# A minibinder on the face of a tetratricopeptide repeat protein

The surface this binder covers is a largely helical face of a tetratricopeptide repeat protein from Cyanophyceae, where charged and polar side chains surround a small nonpolar patch. The binder has 89 residues. All structures here are predictions, and every effect on binding is judged from those models, not measured.

Target sequence: MQYLLIHTRRIDVYSHRGNSYNNLGEYQKAIADYNEAIRLDSQHANAYYGRGNSYGKIGDKQTAIQNFQQVADLYQQQGNTGYWYQKALDRIRELQ

Starting binder: ELTEKEEKLERLEIMRDAVLDYLDDEDAKSEANKIFDKLKKAIKDNDEEKIAEVLEELDEFYIKNGFDDDDDDFEGNGISYFDFHQSPQ

A model of the two together, with the target as the first chain:
Amino acid sequence: MQYLLIHTRRIDVYSHRGNSYNNLGEYQKAIADYNEAIRLDSQHANAYYGRGNSYGKIGDKQTAIQNFQQVADLYQQQGNTGYWYQKALDRIRELQ
Amino acid sequence: ELTEKEEKLERLEIMRDAVLDYLDDEDAKSEANKIFDKLKKAIKDNDEEKIAEVLEELDEFYIKNGFDDDDDDFEGNGISYFDFHQSPQ
Repeated sequence: MQYLLIHTRRIDVYSHRGNSYNNLGEYQKAIADYNEAIRLDSQHANAYYGRGNSYGKIGDKQTAIQNFQQVADLYQQQGNTGYWYQKALDRIRELQ
Repeated sequence: ELTEKEEKLERLEIMRDAVLDYLDDEDAKSEANKIFDKLKKAIKDNDEEKIAEVLEELDEFYIKNGFDDDDDDFEGNGISYFDFHQSPQ
């Protein structure tokens, strides 16, 4: 079993568990898992998107906007202004 | 008026229904129900460590059953397929 494969899987586990906690309404636990995914990969757009959702649910609009802006910035750096880039902008617009 | 625990249990059943609706294989549906039953018990017991363990098992189940295959080749990251709560209000 390769170290890089195990490391990549840990990032996905934290991001996916964060999504599950968010779906259960456990927003603070979701944020903690997203933080860990981002610590392991600071370019992990899915974790920023999820963290933005959780912060929005607990009423922290400014932190939510910052997270969605990070998603948009990551996709823009890749030259990708497709579905997820636009969805992040939509989330920012809804919060403003 | 629901307690926090009752709200989690309601959300769990919504998650279960969505997973069962996605699956075609009866053995996979049976496995999903067992995992959600464990999650339900852990929530009722307020056992946070068990909840975390079962959520990891659920993630392994999602990977095995192809719940991560919604990624596009050029748009990258998978977004939660069970986000039943859209944006914040």

At the start, the binder's first helix lies across a turn in the target. Binder K8 forms a salt bridge with target E26, binder M15 rests against target N23 and L24, and binder R11 hydrogen bonds to target Y27 and the N23 backbone. From the third helix, L55 sits among target R17, S20, Y21 and L24, while E48, E56 and D59 engage target K29, R17 and H16 respectively. A long binder loop follows, its I79 touching target Y49.

Each trial makes mutations in the parent, meaning the best binder so far, and is compared with it.

## The long loop and the flanking helices

D69Q/D70N is evaluated for its effect on binding, and the predicted call is favorable. Neither aspartate has a steady partner in the parent. In a shifted pose, Q69 lies against target H16, hydrogen bonds to N19 and uses its backbone to bond to N46, while N70 grazes target D12 and N46. Binder I79 leaves target Y49. Amides both donate and accept hydrogen bonds, which may suit this polar patch better than two negative charges. Both mutations are carried forward.

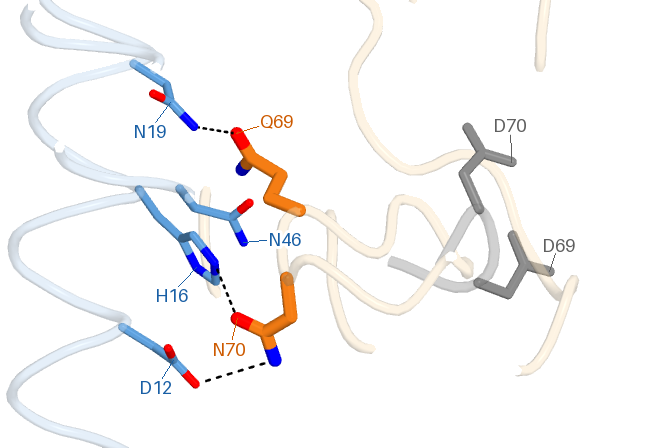
D69Q/D70N near target D12, H16, N19 and N46, with the old binder laid onto the new pose, old side chains in gray, new ones in orange and target residues in blue. Dashes in these pictures mark polar contacts in a single prediction; the text counts only contacts that most of the models share.

K8A/R11L/Y62F is predicted to weaken binding greatly, and the model cannot place the binder reliably. Alanine cannot keep K8's salt bridge to target E26, nor leucine R11's hydrogen bonds to target N23 and Y27. Y62 has no steady contact to lose, so I suspect the first two mutations.

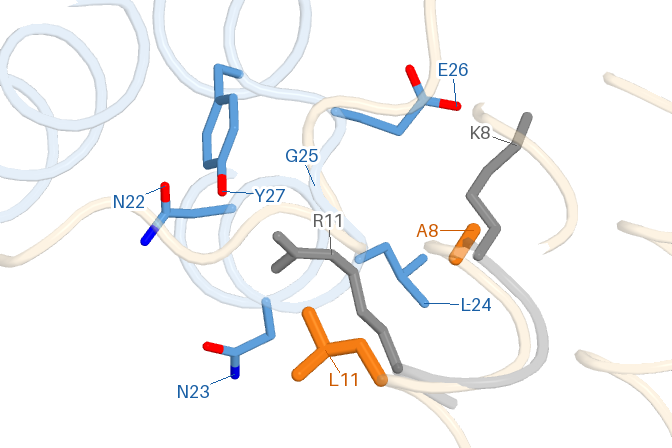
R11L and K8A, laid onto the parent's pose beside target N23, L24, E26 and Y27.

The D72E/H85D variant, modelled with the target, looks like a stronger binder. H85 only brushes target K87, whereas D85 forms a salt bridge with target K57. The pose shifts, bringing binder I79 against target N19 and binder F82 and F84 to target N23. Position 72 has no steady contact before or after, so the new charge pair is the likelier explanation, though it is not isolated. This becomes the parent.

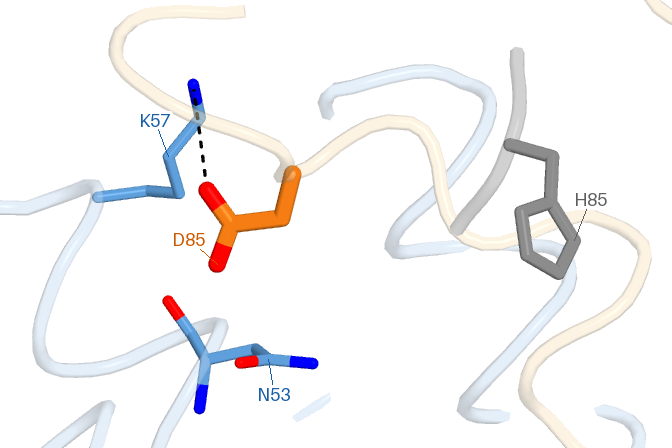
H85D with target N53 and K57, the old binder laid onto the new pose.

For R11I, the predicted change in binding is a large decrease, with no trustworthy pose. The arginine lies along target L24 and G25 and hydrogen bonds to Y27 and the N23 backbone. A short, branched hydrocarbon offers neither the reach nor the donors, and this single mutation shows how much rests on the position.

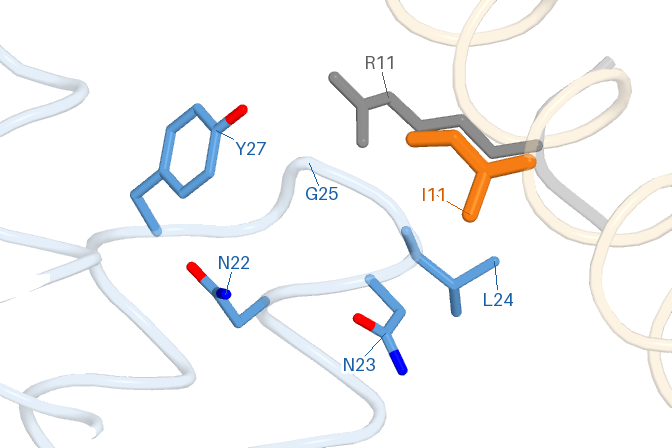
R11I, laid onto the parent's pose near target N23, L24, G25 and Y27.

E48L/D85Y draws a strongly unfavorable prediction, and the binder's placement becomes uncertain. The parent's acids pair with target K29 and K57. Losing both salt bridges presumably outweighs any relief from removing the charge of binder E48 near target E26.

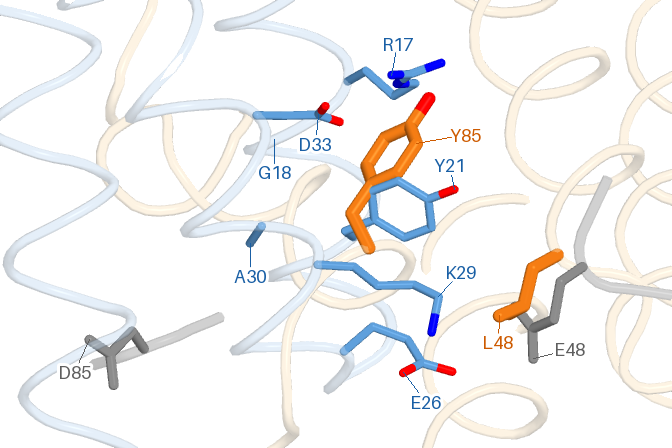
D85Y and E48L, laid onto the parent's pose, with target residues including Y21, E26 and K29.

E48D/F84Y/P88V is predicted to strengthen binding greatly. D48 keeps the bridge to target K29 without the glutamate's close approach to target E26, plausibly easing repulsion. Binder Y84 gives up the phenylalanine's contact with target N23, and position 88 has no steady partner either way. As the pose shifts, binder Q69 regains target H16 and N19 and binder N70 bonds to target N46, while binder I79 and S80 leave target N19 and W84. The credit cannot be divided, and all three mutations are carried forward.

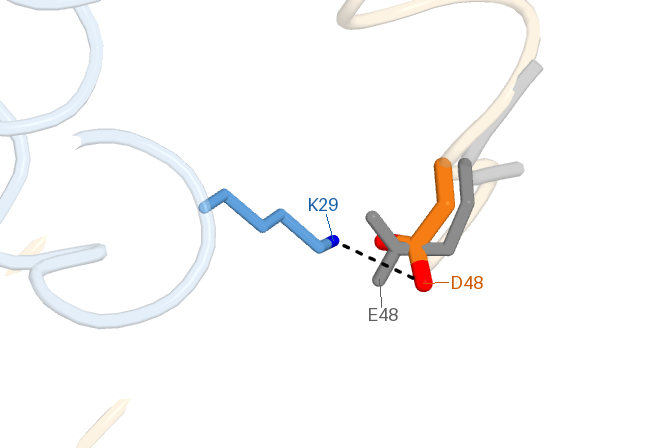
E48D beside target K29.

## Around the target's L24 and the loop's contacts

Modelled in complex, K8E/L12R appears a much weaker binder, with no dependable pose. E8 would put an acid where the lysine pairs with target E26. R12 would bring a charge beside the nonpolar target L24, which the leucine just touches. Either could be costly.

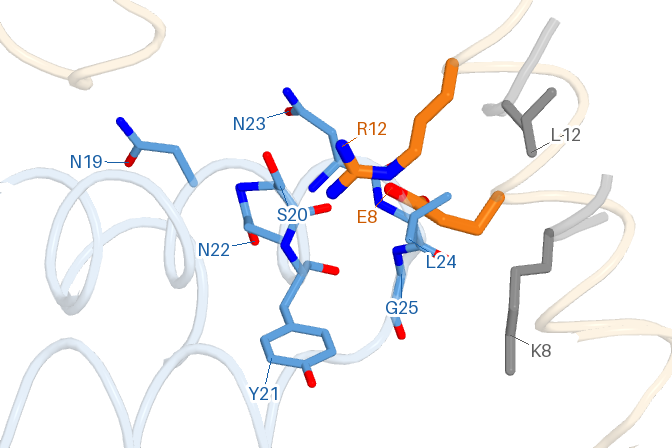
K8E/L12R, laid onto the parent's pose along target N19 to G25.

The computed effect of R11K/L55Y is a large drop in binding, and no clear pose emerges. Lysine keeps the charge but lacks the broad guanidinium group with which R11 bonds to target N23 and Y27. Tyrosine may also be too large for the leucine's place among target R17, S20, Y21 and L24.

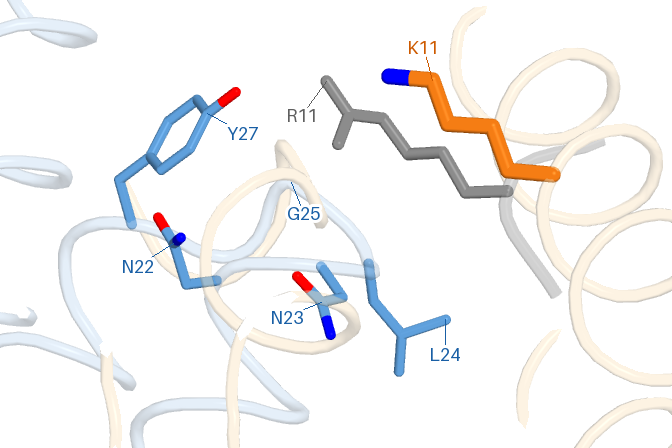
R11K, laid onto the parent's pose near target N23, L24 and Y27.

For D48E/E75D/I79R, the predicted verdict is strongly unfavorable. Binder E75 hydrogen bonds to target Y49 and Y83, lies against W84 and forms a salt bridge with R91. The shorter D75 merely skims W84. E48 again sits near target E26, and R79 lacks the backbone bond that I79 makes to target N23. The pose shifts, and binder Y81 and D83 lose target N53 and K57. Lost reach at position 75 is a plausible cause, though it comes with other losses.

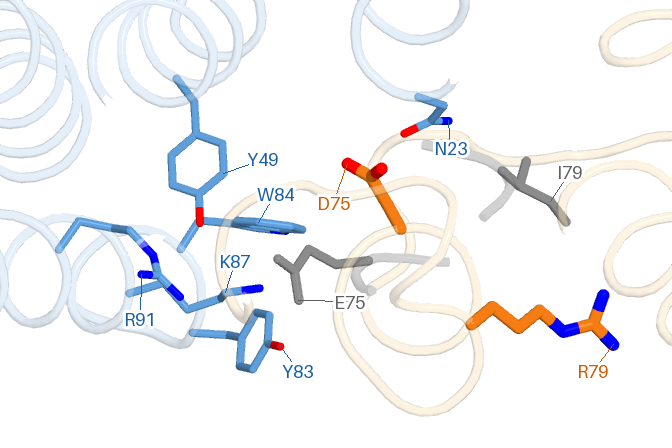
E75D and I79R with target N23, Y49, Y83, W84, K87 and R91.

L12M is expected to weaken binding. Methionine makes fuller contact with target L24 than leucine does, yet binder N70 loses its backbone hydrogen bond to target W84. The local contacts do not explain the result.

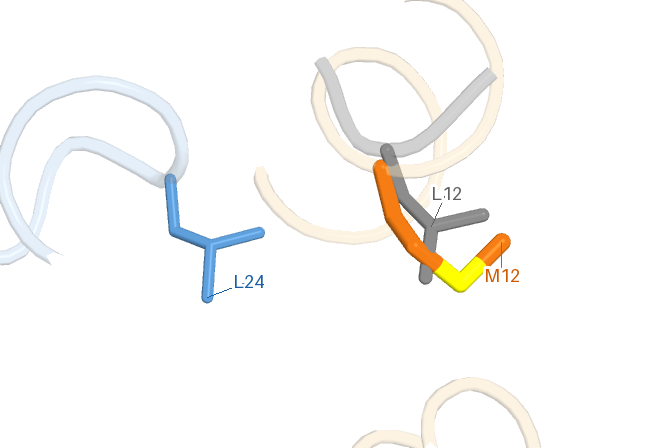
L12M beside target L24.

The modelled S80G/F82H variant seems a weaker binder. G80 loses the serine's light touch on target N19 and N23, and H82 only grazes N23, where F82 has both close contact and a backbone hydrogen bond. In the shifted pose, binder D83 gains target R91, but binder E75 loses R91 and Y49, and binder N70 loses its bond to target W84. Glycine may loosen a loop whose contacts depend on one another.

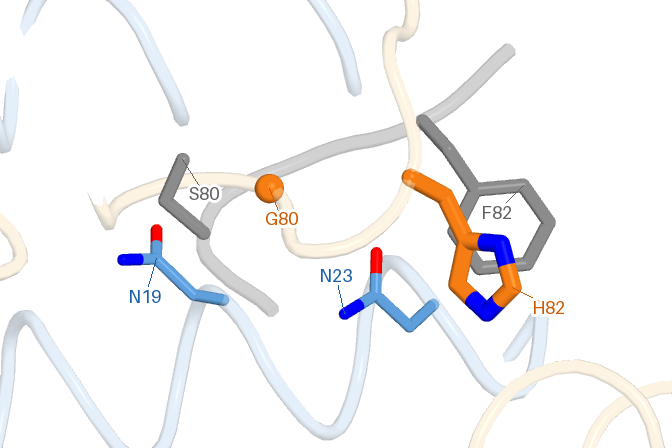
F82H and S80G near target N19 and N23.

## The third helix and its neighbors

Predicted binding for R11S/E56R falls sharply, and the model finds no convincing placement. Serine is too short to make R11's contacts at the target turn. R56 would meanwhile replace a salt bridge to target R17 with two positive charges facing each other.

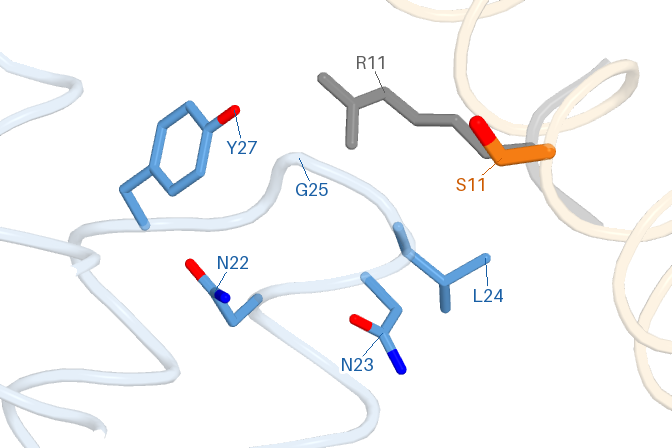
R11S, laid onto the parent's pose near target N23, L24 and Y27.

L39V/A52F/F82T is also judged strongly unfavorable in the prediction, with the pose left in doubt. Binder A52 just reaches target R17 and Y21, so a phenyl ring may not fit there. T82 removes the ring lying against target N23. L39 has no steady target contact, although changing it could disturb the binder's own core.

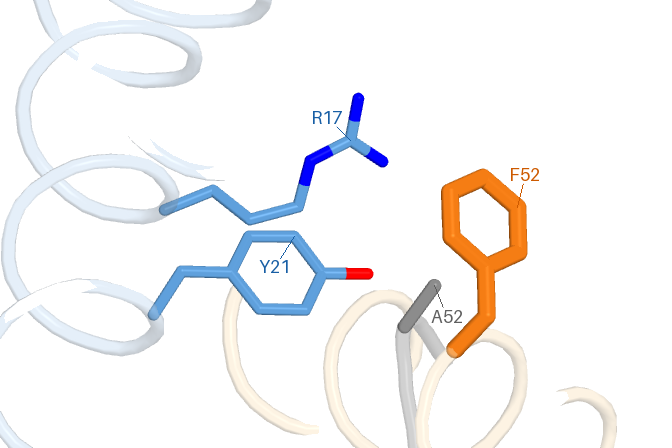
A52F with target R17 and Y21.

L39F/F82M is predicted to weaken binding substantially. F39 reaches target L24, and M82 still lies against target N23, though without the backbone bond. Elsewhere, binder R11, L55 and Q69 lose contacts with target Y27, L24 and N19 respectively. The new ring may win its place at L24 by crowding established contacts.

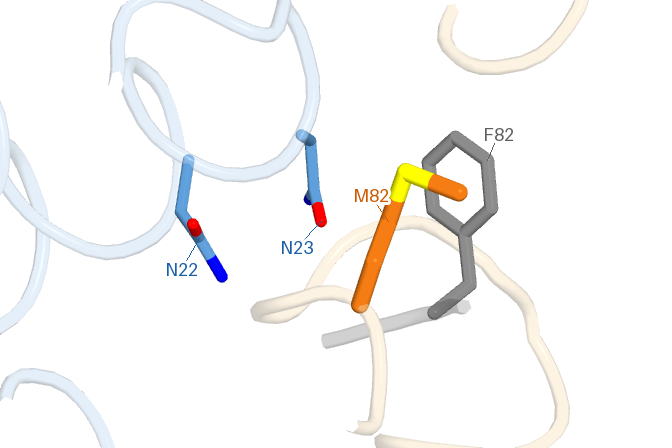
F82M beside target N22 and N23.

D59A, modelled on the target, appears to be a stronger binder. This is despite losing the aspartate's salt bridge to target R9 and hydrogen bond to H16. Alanine rests against target V13, binder Y62 and I63 gain target H16 and D12, and the backbone of binder A52 bonds to target R17. I infer that a small nonpolar side chain lets the helix seat better, which is worth more than the polar contacts. D59A joins the parent.

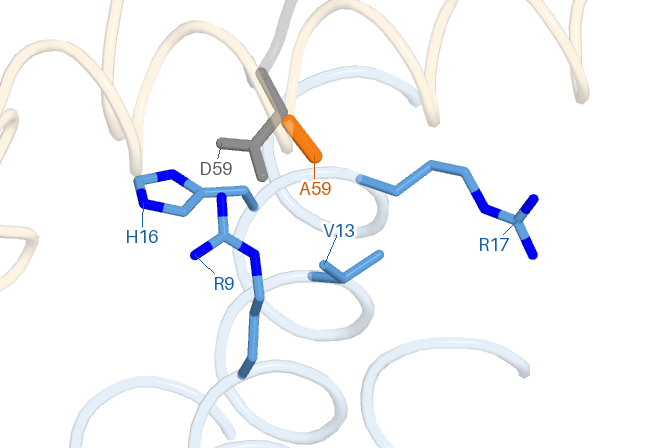
D59A among target R9, V13, H16 and R17.

## The loop and the helical anchors

For D73G/F82H, the computed change in binding is essentially none. Position 73 has no steady contact before or after, and H82 lets go of target N23. As the pose shifts, binder A59 and Q69 gain target H16 and D12, while binder R11, Q69 and E72 lose target Y27, S15 and Y83. These may cancel, and they suggest that F82 is not indispensable. The parent stays.

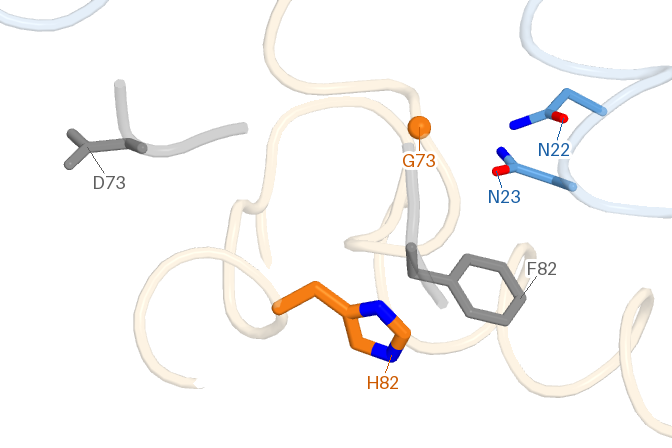
F82H and D73G with target N22 and N23, the old binder laid onto the new pose.

R11Q/L55A receives an unfavorable prediction. Q11 only brushes target N23 and L24, without the arginine's hydrogen bonds, and A55 keeps target R17 but loses S20, Y21 and L24. Binder L12 and I43 move in on target L24 and binder A59 on H16, while the loop loses contacts with target S15, N19 and R91. A pose survives, but the new contacts apparently do not repay the losses.

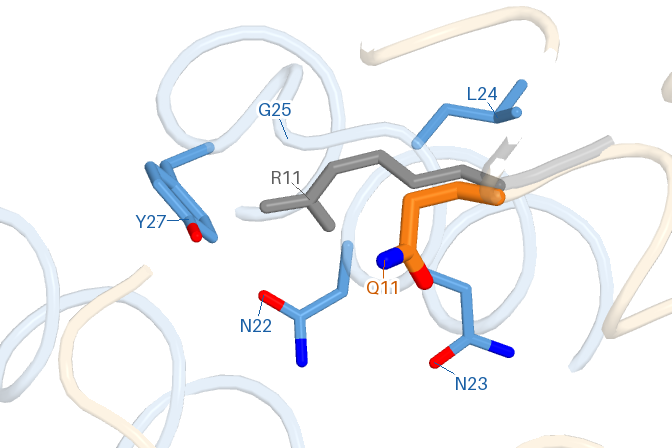
R11Q near target N23, L24 and Y27.

D71G/D73G is predicted to leave binding about unchanged. G71 makes a backbone hydrogen bond to target W84, which D71 only skims, and G73 comes lightly against the same residue. Binder A59 and Q69 add contacts, but binder N70 and E75 lose W84 and binder E72 loses target Y83. This looks like an even exchange, and the parent stays.

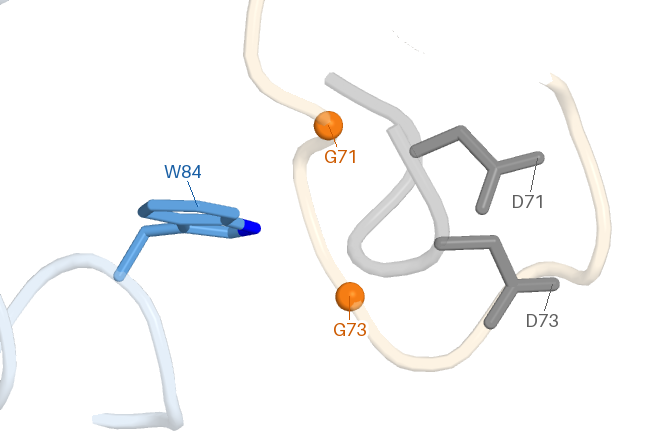
D71G/D73G beside target W84.

## What the target asks of a binder

The best design carries E48D/D59A/D69Q/D70N/D72E/F84Y/H85D/P88V. It has a confidently modelled interface and is predicted to bind far better than the start.

Final binder: ELTEKEEKLERLEIMRDAVLDYLDDEDAKSEANKIFDKLKKAIKDNDDEKIAEVLEELAEFYIKNGFDQNDEDFEGNGISYFDYDQSVQ

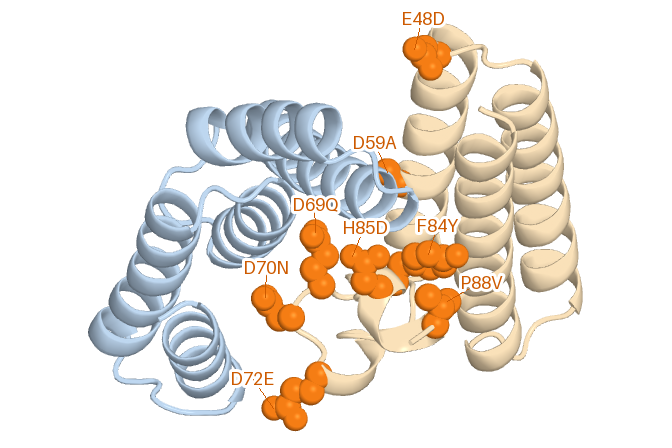
The final complex, with the target in pale blue, the binder in pale orange and side chains that differ from the start as orange spheres.

On the binder's helices, the predictions favor arginine at 11, hydrogen bonding to target N23 and Y27. Every variant replacing it fares worse, although only isoleucine is tested alone. They also favor leucine at 55 against the patch around target Y21 and L24, with M15 nearby, and alanine at 59 against target V13. Charges are best kept complementary, with binder K8 facing target E26 and binder D48, E56 and D85 facing target K29, R17 and K57.

In the loop, the models prefer amides at 69 and 70 for the polar surface around target S15, H16 and N46, and a glutamate at 75 long enough to reach target Y49, Y83, K87 and R91. The aspartates at 71 and 73 appear dispensable. Most of these preferences come from grouped mutations and remain inferences.

The predictions argue against placing like charges together, adding bulky rings at binder positions 39, 52 or 55, and shortening the side chains at 11, 55 or 75. Extra contact with target L24 brings no predicted benefit in these trials, where it always comes with contacts lost elsewhere.